Substitutions in a nanobody modelled against a Fundidesulfovibrio protein-glutamate methylesterase

This site posed a mixed chemical problem. Aromatic and aliphatic side chains lay among acidic and amide groups, next to a glycine-rich turn with exposed backbone. A binder had to cover the nonpolar surface while leaving the polar groups with partners or with access to water. The target was a protein-glutamate methylesterase from Fundidesulfovibrio, possibly one domain of it, and the binder was a 118-residue nanobody. All structures were predicted, and every outcome was calculated from them rather than measured.

Target sequence: MTARRYPPILAVGASTGGPKAVADLLAGLPAGFPGAVLVAQHLDDAFSDNLADWLGLQSGLPVTLAREGDRLLPGRVYVARGGHHLVVNAVNTLSYSDEPAACAYRPCIDALFESLAASALRPGVAVLLTGMGADGAKGLLALRGKGWLTIAQDRASSTVYGMPKAARDLGAASLVLPLSAIAAQAAKHLPRT

Starting nanobody sequence: QVQLQESGGGLVQPGGSLRLSCIASGRTLIDFSIGWFRQVPGKERTFVSGISWFSDKTYYVNSVKGRFTISRDRAKNTVYLQMNSLKPEDTAVYYCAAYDFPSDESYWGQGTQVTVSS

Predicted complex (target, then binder):
């Protein structure tokens, strides 16, 4: 059995207008994309299982609803279940947390991004897409401080230019890109194996 | 625009059965999730069951598993909720709801009353 290797990580946060934005991003990823993709979409818990199924029909990559203890595998997309916060834990698997209890959103995008910033995983790519409010901006800043490539969706392509604007204004985004350019930039940045 | 029309509610004894229907009109249902929520007066609406229009997958809250069955008829644009072994705690207004993933839009019916009492 060989030593454990972790794939490069593409982390994606979205809210209002997010399902289509995430679908378009996933559809733009190249064949043989080496990364594990983590998706935190603000969506009612009643629809989160359906979101994973729907994204699977839109993507060339396998998409599943993330489960407690899931390993990070190359070329796989993990969608956060609603009602909880998806995080990467100390042993670099996926788990759910109810902290922070005060966050208005479950999944909270900041919780996912901050867990990645605190992890021993190699810096990857993090993307904050269309949405109302500011969730994800602080976490994106933390990731930038850890050497991640951080991308905010631009105004012109955003359904709601809230979260990506908050990230830009906070200095969290290394790049501000139209949605159509994000997948190619993420793939270019992440190493092939 | 999607319009949802519920029917099939009523008064039933404990242990009885009802079948709710939700007819959707206005648009072709392709990328929708459609399901049922219920609301007791003074409480928030809560999820009951859902079905994916783009797949065969169905979803249930734990308290109704084994008693309720959701199904669809694509030709009639209709979703059904077969409710068996009804209990007094199932008493609520049942709402049909649809969610369109590409547009991030939600649609709601007017509700249908289900009352389970002796």
């Amino acid at each position: 059995m060989t030593a454990r290797r972790y794939p490069p990580i593409l982390a994606v946060g979205a809210s209002t207008g997010g399902p289509k934005a995430v679908a378009d991003l996933l559809a733009g990823l190249p064949a043989g994309f080496p990364g594990a993709v983590l998706v935190a979409q603000h969506l009612d818990d009643a629809f989160s299982d359906n979101l994973a199924d729907w994204l699977g029909l839109q993507s060339g990559l396998p998409v599943t609803l993330a489960r407690e203890g899931d390993r990070l595998l190359p070329g796989r997309v993990y969608v956060a279940r609603g009602g909880h916060h998806l995080v990467v834990n100390a042993v670099n698997t996926l788990s759910y947390s109810d902290e922070p209890a005060a966050c208005a959103y479950r999944p909270c995008i900041d919780a996912l991004f901050e867990s990645l910033a605190a992890s021993a995983l190699r810096p990857g790519v993090a993307v904050l897409l269309t949405g109302m409010g500011a969730d994800g901006a602080k976490g994106l800043l933390a990731l930038r401080g850890k050497g991640w490539l951080t991308i905010a969706q631009d105004r012109a392509s955003s359904t709601v230019y809230g979260m990506p604007k908050a990230a830009r204004d906070l200095g969290a985004a290394s790049l501000v890109l139209p949605l159509s350019a994000i997948a190619a930039q993420a793939a270019k940045h992440l190493p092939r194996t | 625009q999607v319009q949802l029309q519920e029917s099939g509610g009523g008064l039933v004894q404990p242990g009885g059965s009802l079948r709710l229907s939700c007819i959707a009109s206005g648009r072709t249902l392709i990328d929708f999730s459609i399901g049922w929520f219920r609301q007791v007066p003074g409480k928030e609406r809560t999820f009951v069951s859902g079905i994916s229009w783009f797949s065969d997958k169905t979803y249930y809250v734990n308290s109704v598993k084994g008693r309720f069955t959701i199904s669809r008829d694509r030709a009639k644009n209709t979703v059904y909720l077969q409710m068996n072994s009804l209990k007094p705690e199932d008493t609520a207004v049942y709402y049909c709801a649809a969610y369109d993933f590409p547009s991030d839009e939600s649609y709601w019916g007017q509700g249908t009353q289900v009352t389970v009492s002796s």

Residues were numbered sequentially along each chain, without an antibody numbering scheme. On the target, the site included the helical residues G18 to K20, D49 to L51, D53, W54, L57 and Q58, and the loop residues S15 to G17, L43, A46 and F47. Each step altered the working design, the best variant up to that point, and was compared with it. All substitutions were in the binder.

Step 1. F101I/P102E changed two neighbors in CDR3. F101 had packed against target P19, N50, L51 and W54, and P102 against W54. The variant was expected to be a much weaker binder and was set aside. I101 kept three of those partners but missed L51, while E102 still lay against W54. A shorter, branched side chain may have filled the recess less well, and a charge beside the tryptophan may have been costly, but the two effects could not be separated.

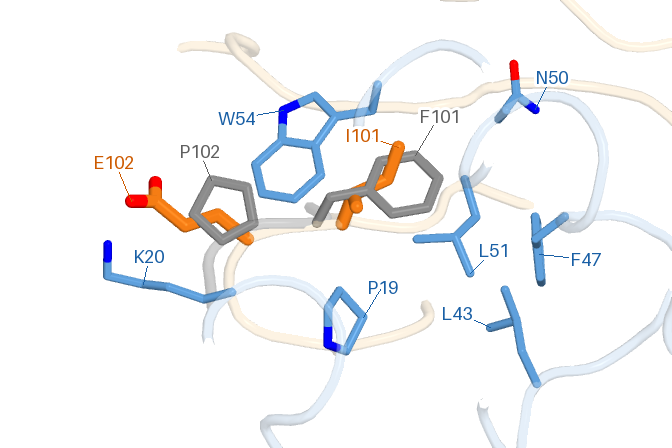
F101I/P102E near target P19, N50, L51 and W54, with old side chains in gray, new ones in orange and target residues in blue. Here and below, any dashes link polar atoms that lie close in one sampled model; a bond that most other predictions lack is treated as absent in the text.

Step 2. F101T/D104S replaced the same phenylalanine together with the CDR3 aspartate that had hydrogen-bonded to the backbone of target G17. The pair was computed to be about neutral, and the working design stayed unchanged. T101 hydrogen-bonded to target N50 and touched W54, and S104 touched P19. Binder P102 and S103 formed backbone-to-backbone hydrogen bonds with target K20 and G17, respectively, while binder S33 and Y59 lost some of their contacts. The loop appeared to have found another arrangement, in which new hydrogen bonds offset the lost packing.

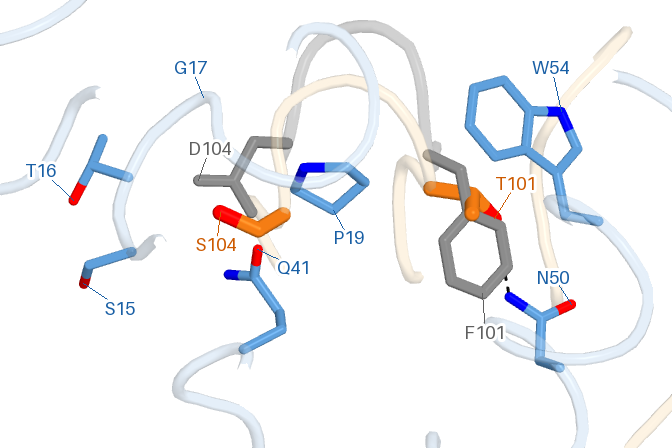
F101T/D104S near target G17, P19, N50 and W54.

Step 3. D56P/P102A altered a CDR2 aspartate with no consistent target contact and the proline resting on target W54. The result was expected to be a stronger binder and became the working design. P56 also stayed clear of the target, and A102 only grazed K20 and W54. Nearby, binder S55 gained a hydrogen bond to target D53, and binder D104 packed against G17. Proline may have steadied CDR2, or removing an acid may have eased the approach to target D53, though neither substitution was tested alone.

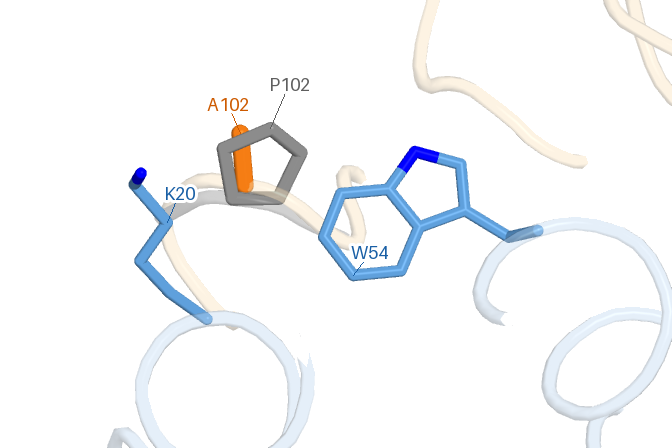
P102A beside target K20 and W54.

Step 4. F54K put a lysine in place of the CDR2 phenylalanine that had lain across target N50, D53, W54 and L57. This was computed to be highly unfavorable and was not kept. The complex could not be modelled reliably, so no new contacts could be assigned. Although lysine could in principle pair with target D53, a flexible, charged chain was probably a poor replacement for a broad nonpolar ring.

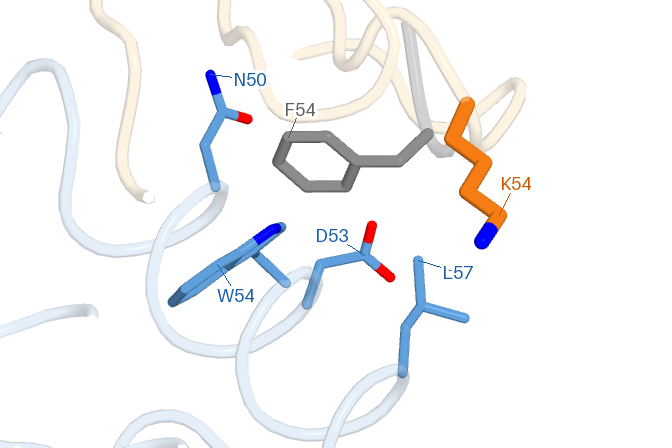
F54K with target N50, D53, W54 and L57.

Step 5. F54L exchanged the same ring, which spanned the target helix from N50 to L57, for an aliphatic side chain. The variant was expected to be a far weaker binder and was dropped. L54 reached only target L57. Binder Y59 gained a hydrogen bond to the backbone of target D49, but binder D104 lost its packing on G17. Together with the lysine result, this suggested that the position needed the size and flat face of a ring as well as nonpolar character.

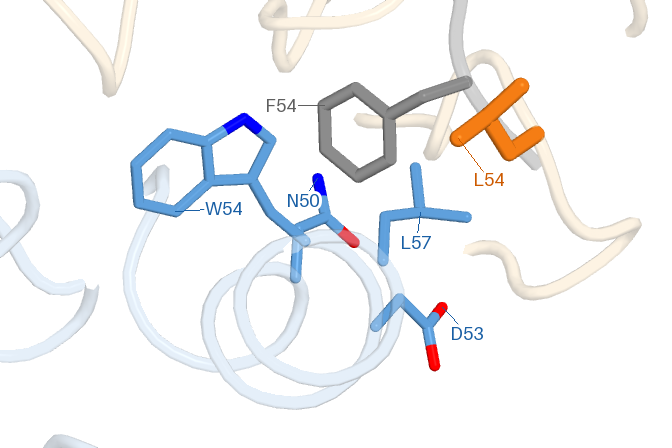
F54L with target N50, D53, W54 and L57.

Step 6. F32A shortened a CDR1 residue that had made no lasting contact with the target. The substitution was computed to be favorable and was carried forward. A32 made no such contact either, and binder S33 lost its packing on target F47 while binder S55 lost its hold on D53. The contacts did not explain the gain. An indirect effect on the shape of the loops was possible.

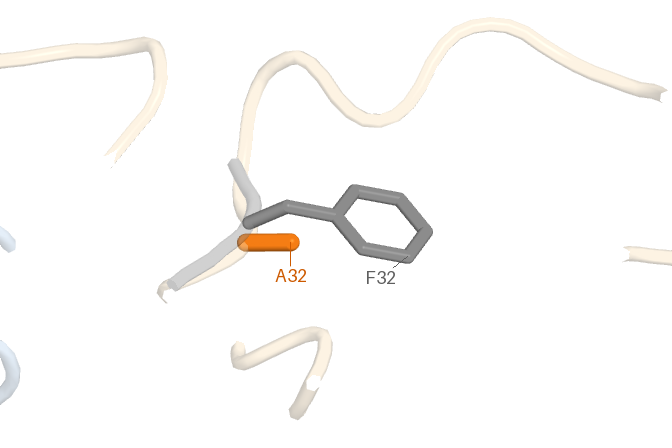
F32A, with no target residue close enough to be drawn.

Step 7. F101R introduced arginine where the phenylalanine now touched target P19, F47, N50, L51 and W54. A much weaker binder was expected, and the working design was retained. The prediction gave no dependable placement of the nanobody. The recess was largely nonpolar, so burying a long, charged side chain there probably cost hydration that the target could not replace.

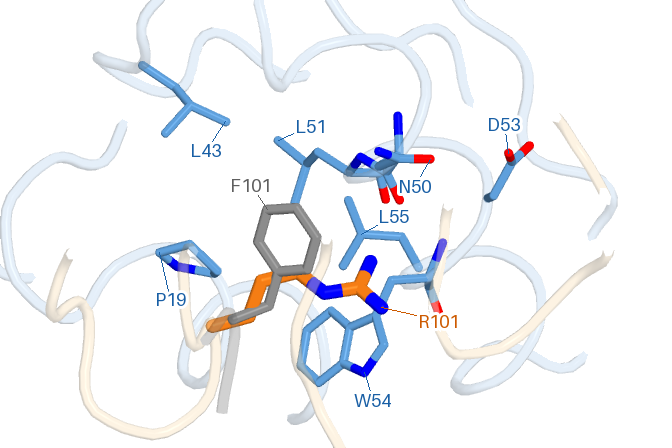
F101R laid onto the earlier design's pose, among target P19, L43, N50, L51 and W54.

Step 8. D31T/D104E changed two aspartates. D31, in CDR1, had packed on target W54 and hydrogen-bonded to it, and D104 had touched T16 and G17 and hydrogen-bonded to the G17 backbone. The combination was computed to be strongly unfavorable and was discarded. Again, the binding geometry was too uncertain to interpret. Threonine removed one carboxylate and glutamate extended the other by a carbon, so either or both may have broken a distance-sensitive hydrogen bond.

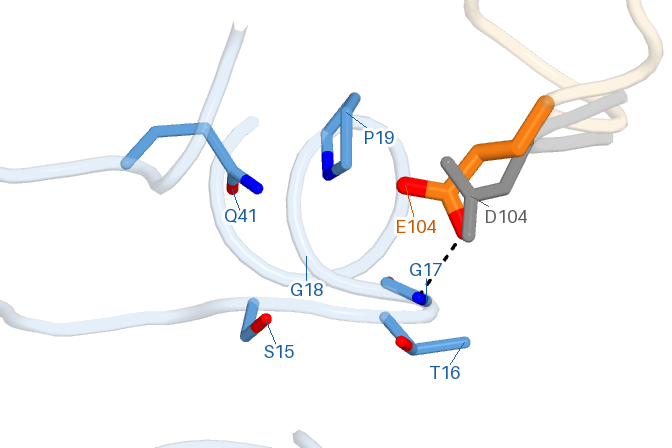
D104E beside target S15, T16, G17, G18 and P19.

Step 9. S33N/S52P replaced a CDR1 serine that packed on target N50 and a CDR2 serine that only brushed it. This design was expected to be a much weaker binder and was not adopted. N33 touched target F47 and hydrogen-bonded to N50, and P52 packed on N50, but binder Y59 lost its hydrogen bond to target D53. Added bulk around N50, or the backbone restriction of proline, may have shifted CDR2. The new contacts evidently did not compensate.

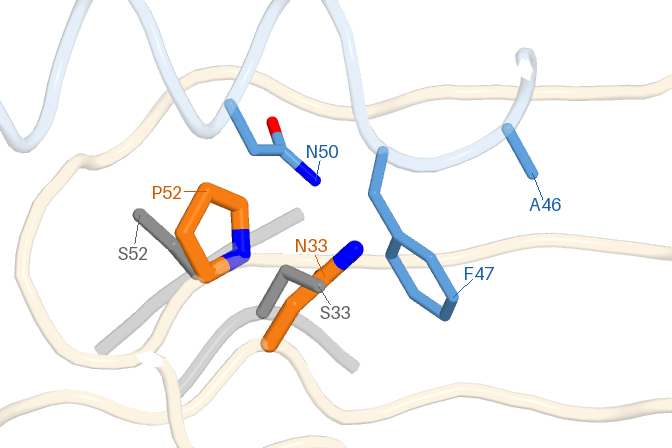
S33N/S52P near target A46, F47 and N50.

Step 10. F101Y/A102L added a hydroxyl to the ring seated among target P19, F47, N50, L51 and W54, and enlarged the alanine that skimmed K20 and W54. The computed effect was very unfavorable, so neither was kept. Y101 packed on target L43, N50, L51 and W54 and hydrogen-bonded to the F47 backbone, but no longer touched P19. L102 packed on K20 and W54, and binder K57 added packing on D53. The hydroxyl may have displaced the ring, or leucine may have crowded the loop.

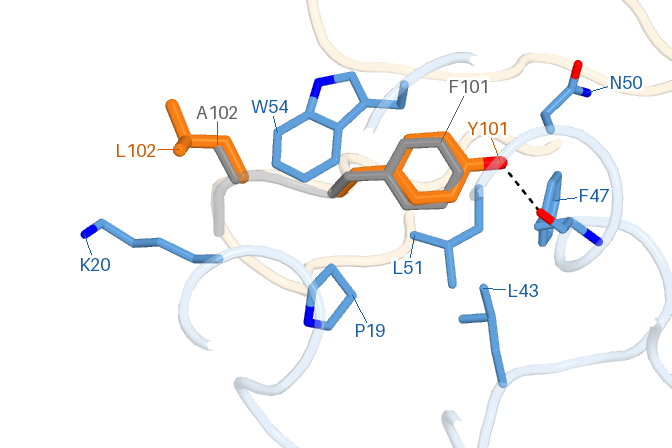
F101Y/A102L among target P19, K20, L43, F47, N50, L51 and W54.

Step 11. K57Y replaced the CDR2 lysine that formed a salt bridge with target D53. The variant was expected to be a weaker binder and was left behind. Y57 made only marginal contact with D53, although binder S33 regained packing on target F47. Loss of the charge pair was the likeliest cause, since a neutral ring offered the acid no equivalent partner.

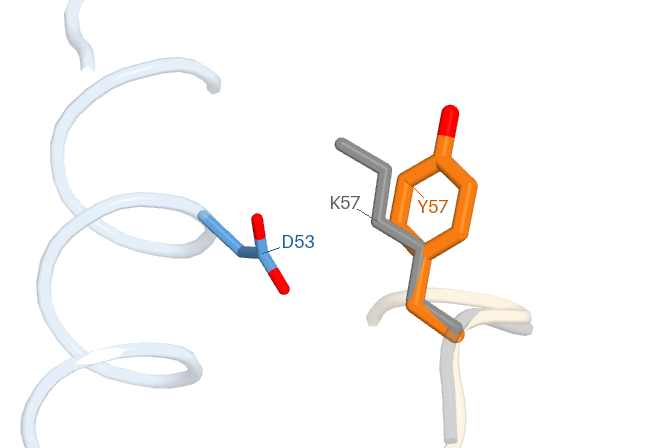
K57Y beside target D53.

Step 12. D104T changed only the aspartate that lay against target T16 and G17 and hydrogen-bonded to the G17 backbone. It was computed to be highly unfavorable, and the aspartate stayed. T104 still touched G17 but lost both the hydrogen bond and the T16 contact. Backbone NH groups at the start of a helix suit a carboxylate, and this anchor probably mattered unless something replaced it, as the S103 backbone bond may have done in step 2.

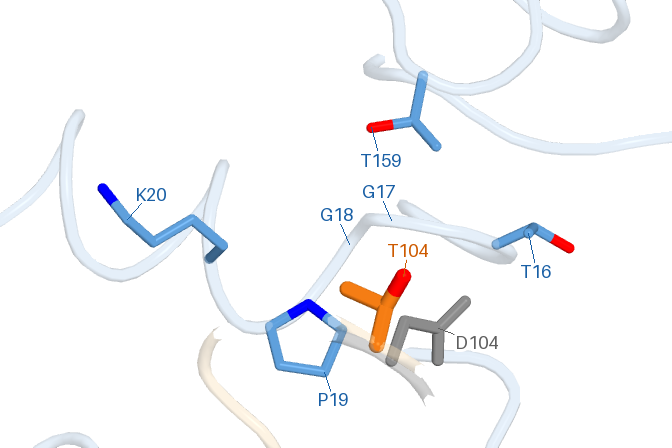
D104T beside target T16, G17, G18 and P19.

Step 13. S33A/Y99K altered the serine against target N50 and the CDR3 tyrosine against target L43 and F47. The resulting nanobody was expected to be a stronger binder and became the working design. A33 packed on both F47 and N50 of the target. K99 kept the tyrosine's partners, presumably through the hydrocarbon part of its chain, and binder F101 traded target F47 for L43. Removing a hydroxyl and slimming position 99 may have allowed closer nonpolar packing, but the credit could not be divided.

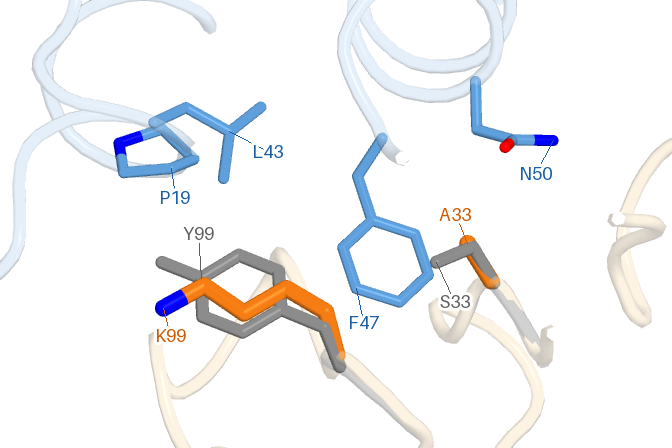
S33A/Y99K near target P19, L43, F47 and N50.

Step 14. I34F/S52R enlarged a CDR1 isoleucine that lightly touched target F47 and the serine at the edge of target N50. The pair was computed to be very unfavorable and was not retained. F34 made no persistent target contact, R52 packed on N50, and binder F101 recovered its contact with target F47. Binder F54, however, lost N50 and D53. Arginine may have pushed that ring off the helix, although phenylalanine could also have disturbed the nanobody's own packing.

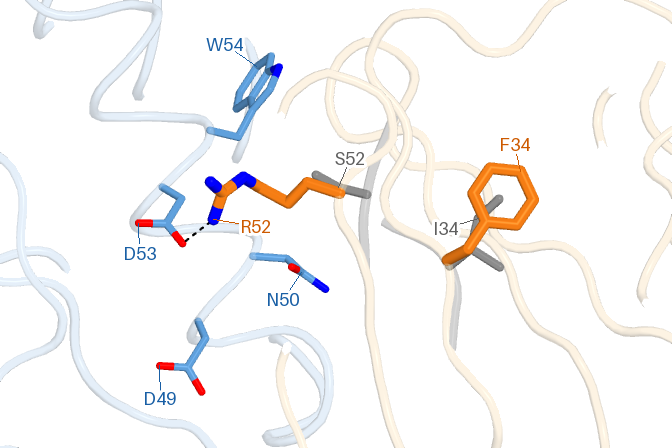
I34F/S52R, with target D49, N50, D53 and W54.

Step 15. F101Y/D104N made two chemically modest changes. F101 had touched target P19, L43, N50, L51 and W54, while D104 had touched T16, G17 and P19 and hydrogen-bonded to the G17 backbone. The variant was expected to be a far weaker binder and was set aside. Y101 lost L43 but hydrogen-bonded to the backbones of target F47 and L51, and N104 kept only packing on G17. Binder K57 and Y59 gained contacts with target D53 and D49, respectively. Loss of the G17 anchor, as in step 12, was a plausible cause, as was burial of the hydroxyl.

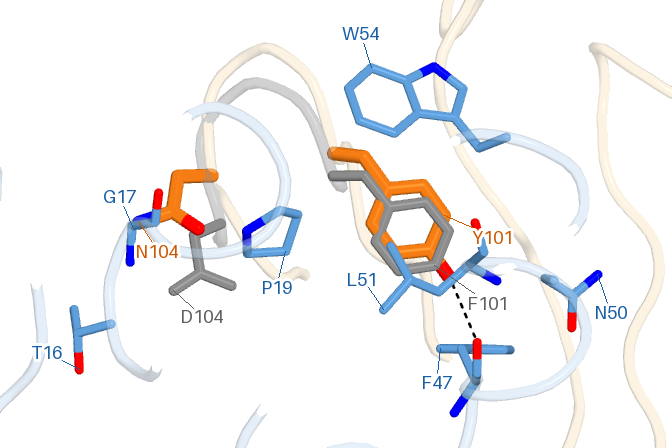
F101Y/D104N near target T16, G17, P19, F47, N50, L51 and W54.

The best design overall came from step 13 and carried F32A/S33A/D56P/Y99K/P102A. It was expected to be a much stronger binder than the starting nanobody, and its interface was predicted with confidence.

Final sequence: QVQLQESGGGLVQPGGSLRLSCIASGRTLIDAAIGWFRQVPGKERTFVSGISWFSPKTYYVNSVKGRFTISRDRAKNTVYLQMNSLKPEDTAVYYCAAKDFASDESYWGQGTQVTVSS

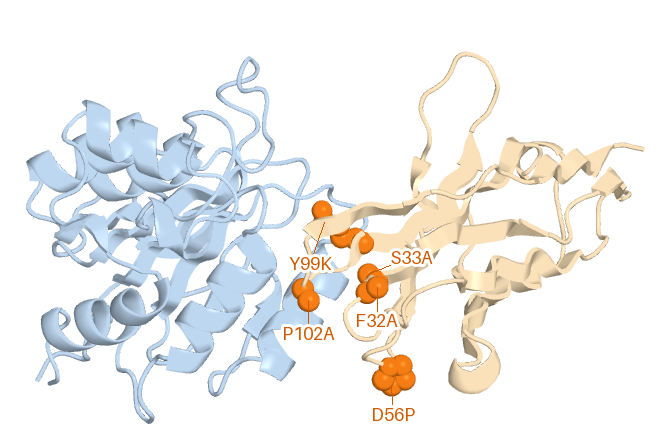
The whole final complex, with the target in pale blue, the binder in pale orange and the side chains that differ from the start as orange spheres.

Taken together, the predictions favored two phenylalanines on the binder, F54 across the target helix from N50 to L57 and F101 in the recess lined by P19, L43, L51 and W54. They also favored a positive charge at binder position 57 for target D53 and an aspartate at 104 for the G17 backbone. Smaller residues at 101 and 104 were tolerated only in the threonine and serine pair, which formed other hydrogen bonds. Binder D31 on target W54, Y59 on D49, N50 and D53, and framework F37 and F47 near target A46 completed the interface, though none was varied alone.

Alanine was favored at binder position 32 and, in paired substitutions, so were alanines at 33 and 102, proline at 56 and lysine at 99. The predictions argued against lysine or leucine at 54, arginine at 101, tyrosine at 57 and threonine at 104. With less certain attribution, they also disfavored isoleucine or tyrosine at 101, glutamate or asparagine at 104, and larger residues at 52 beside target N50.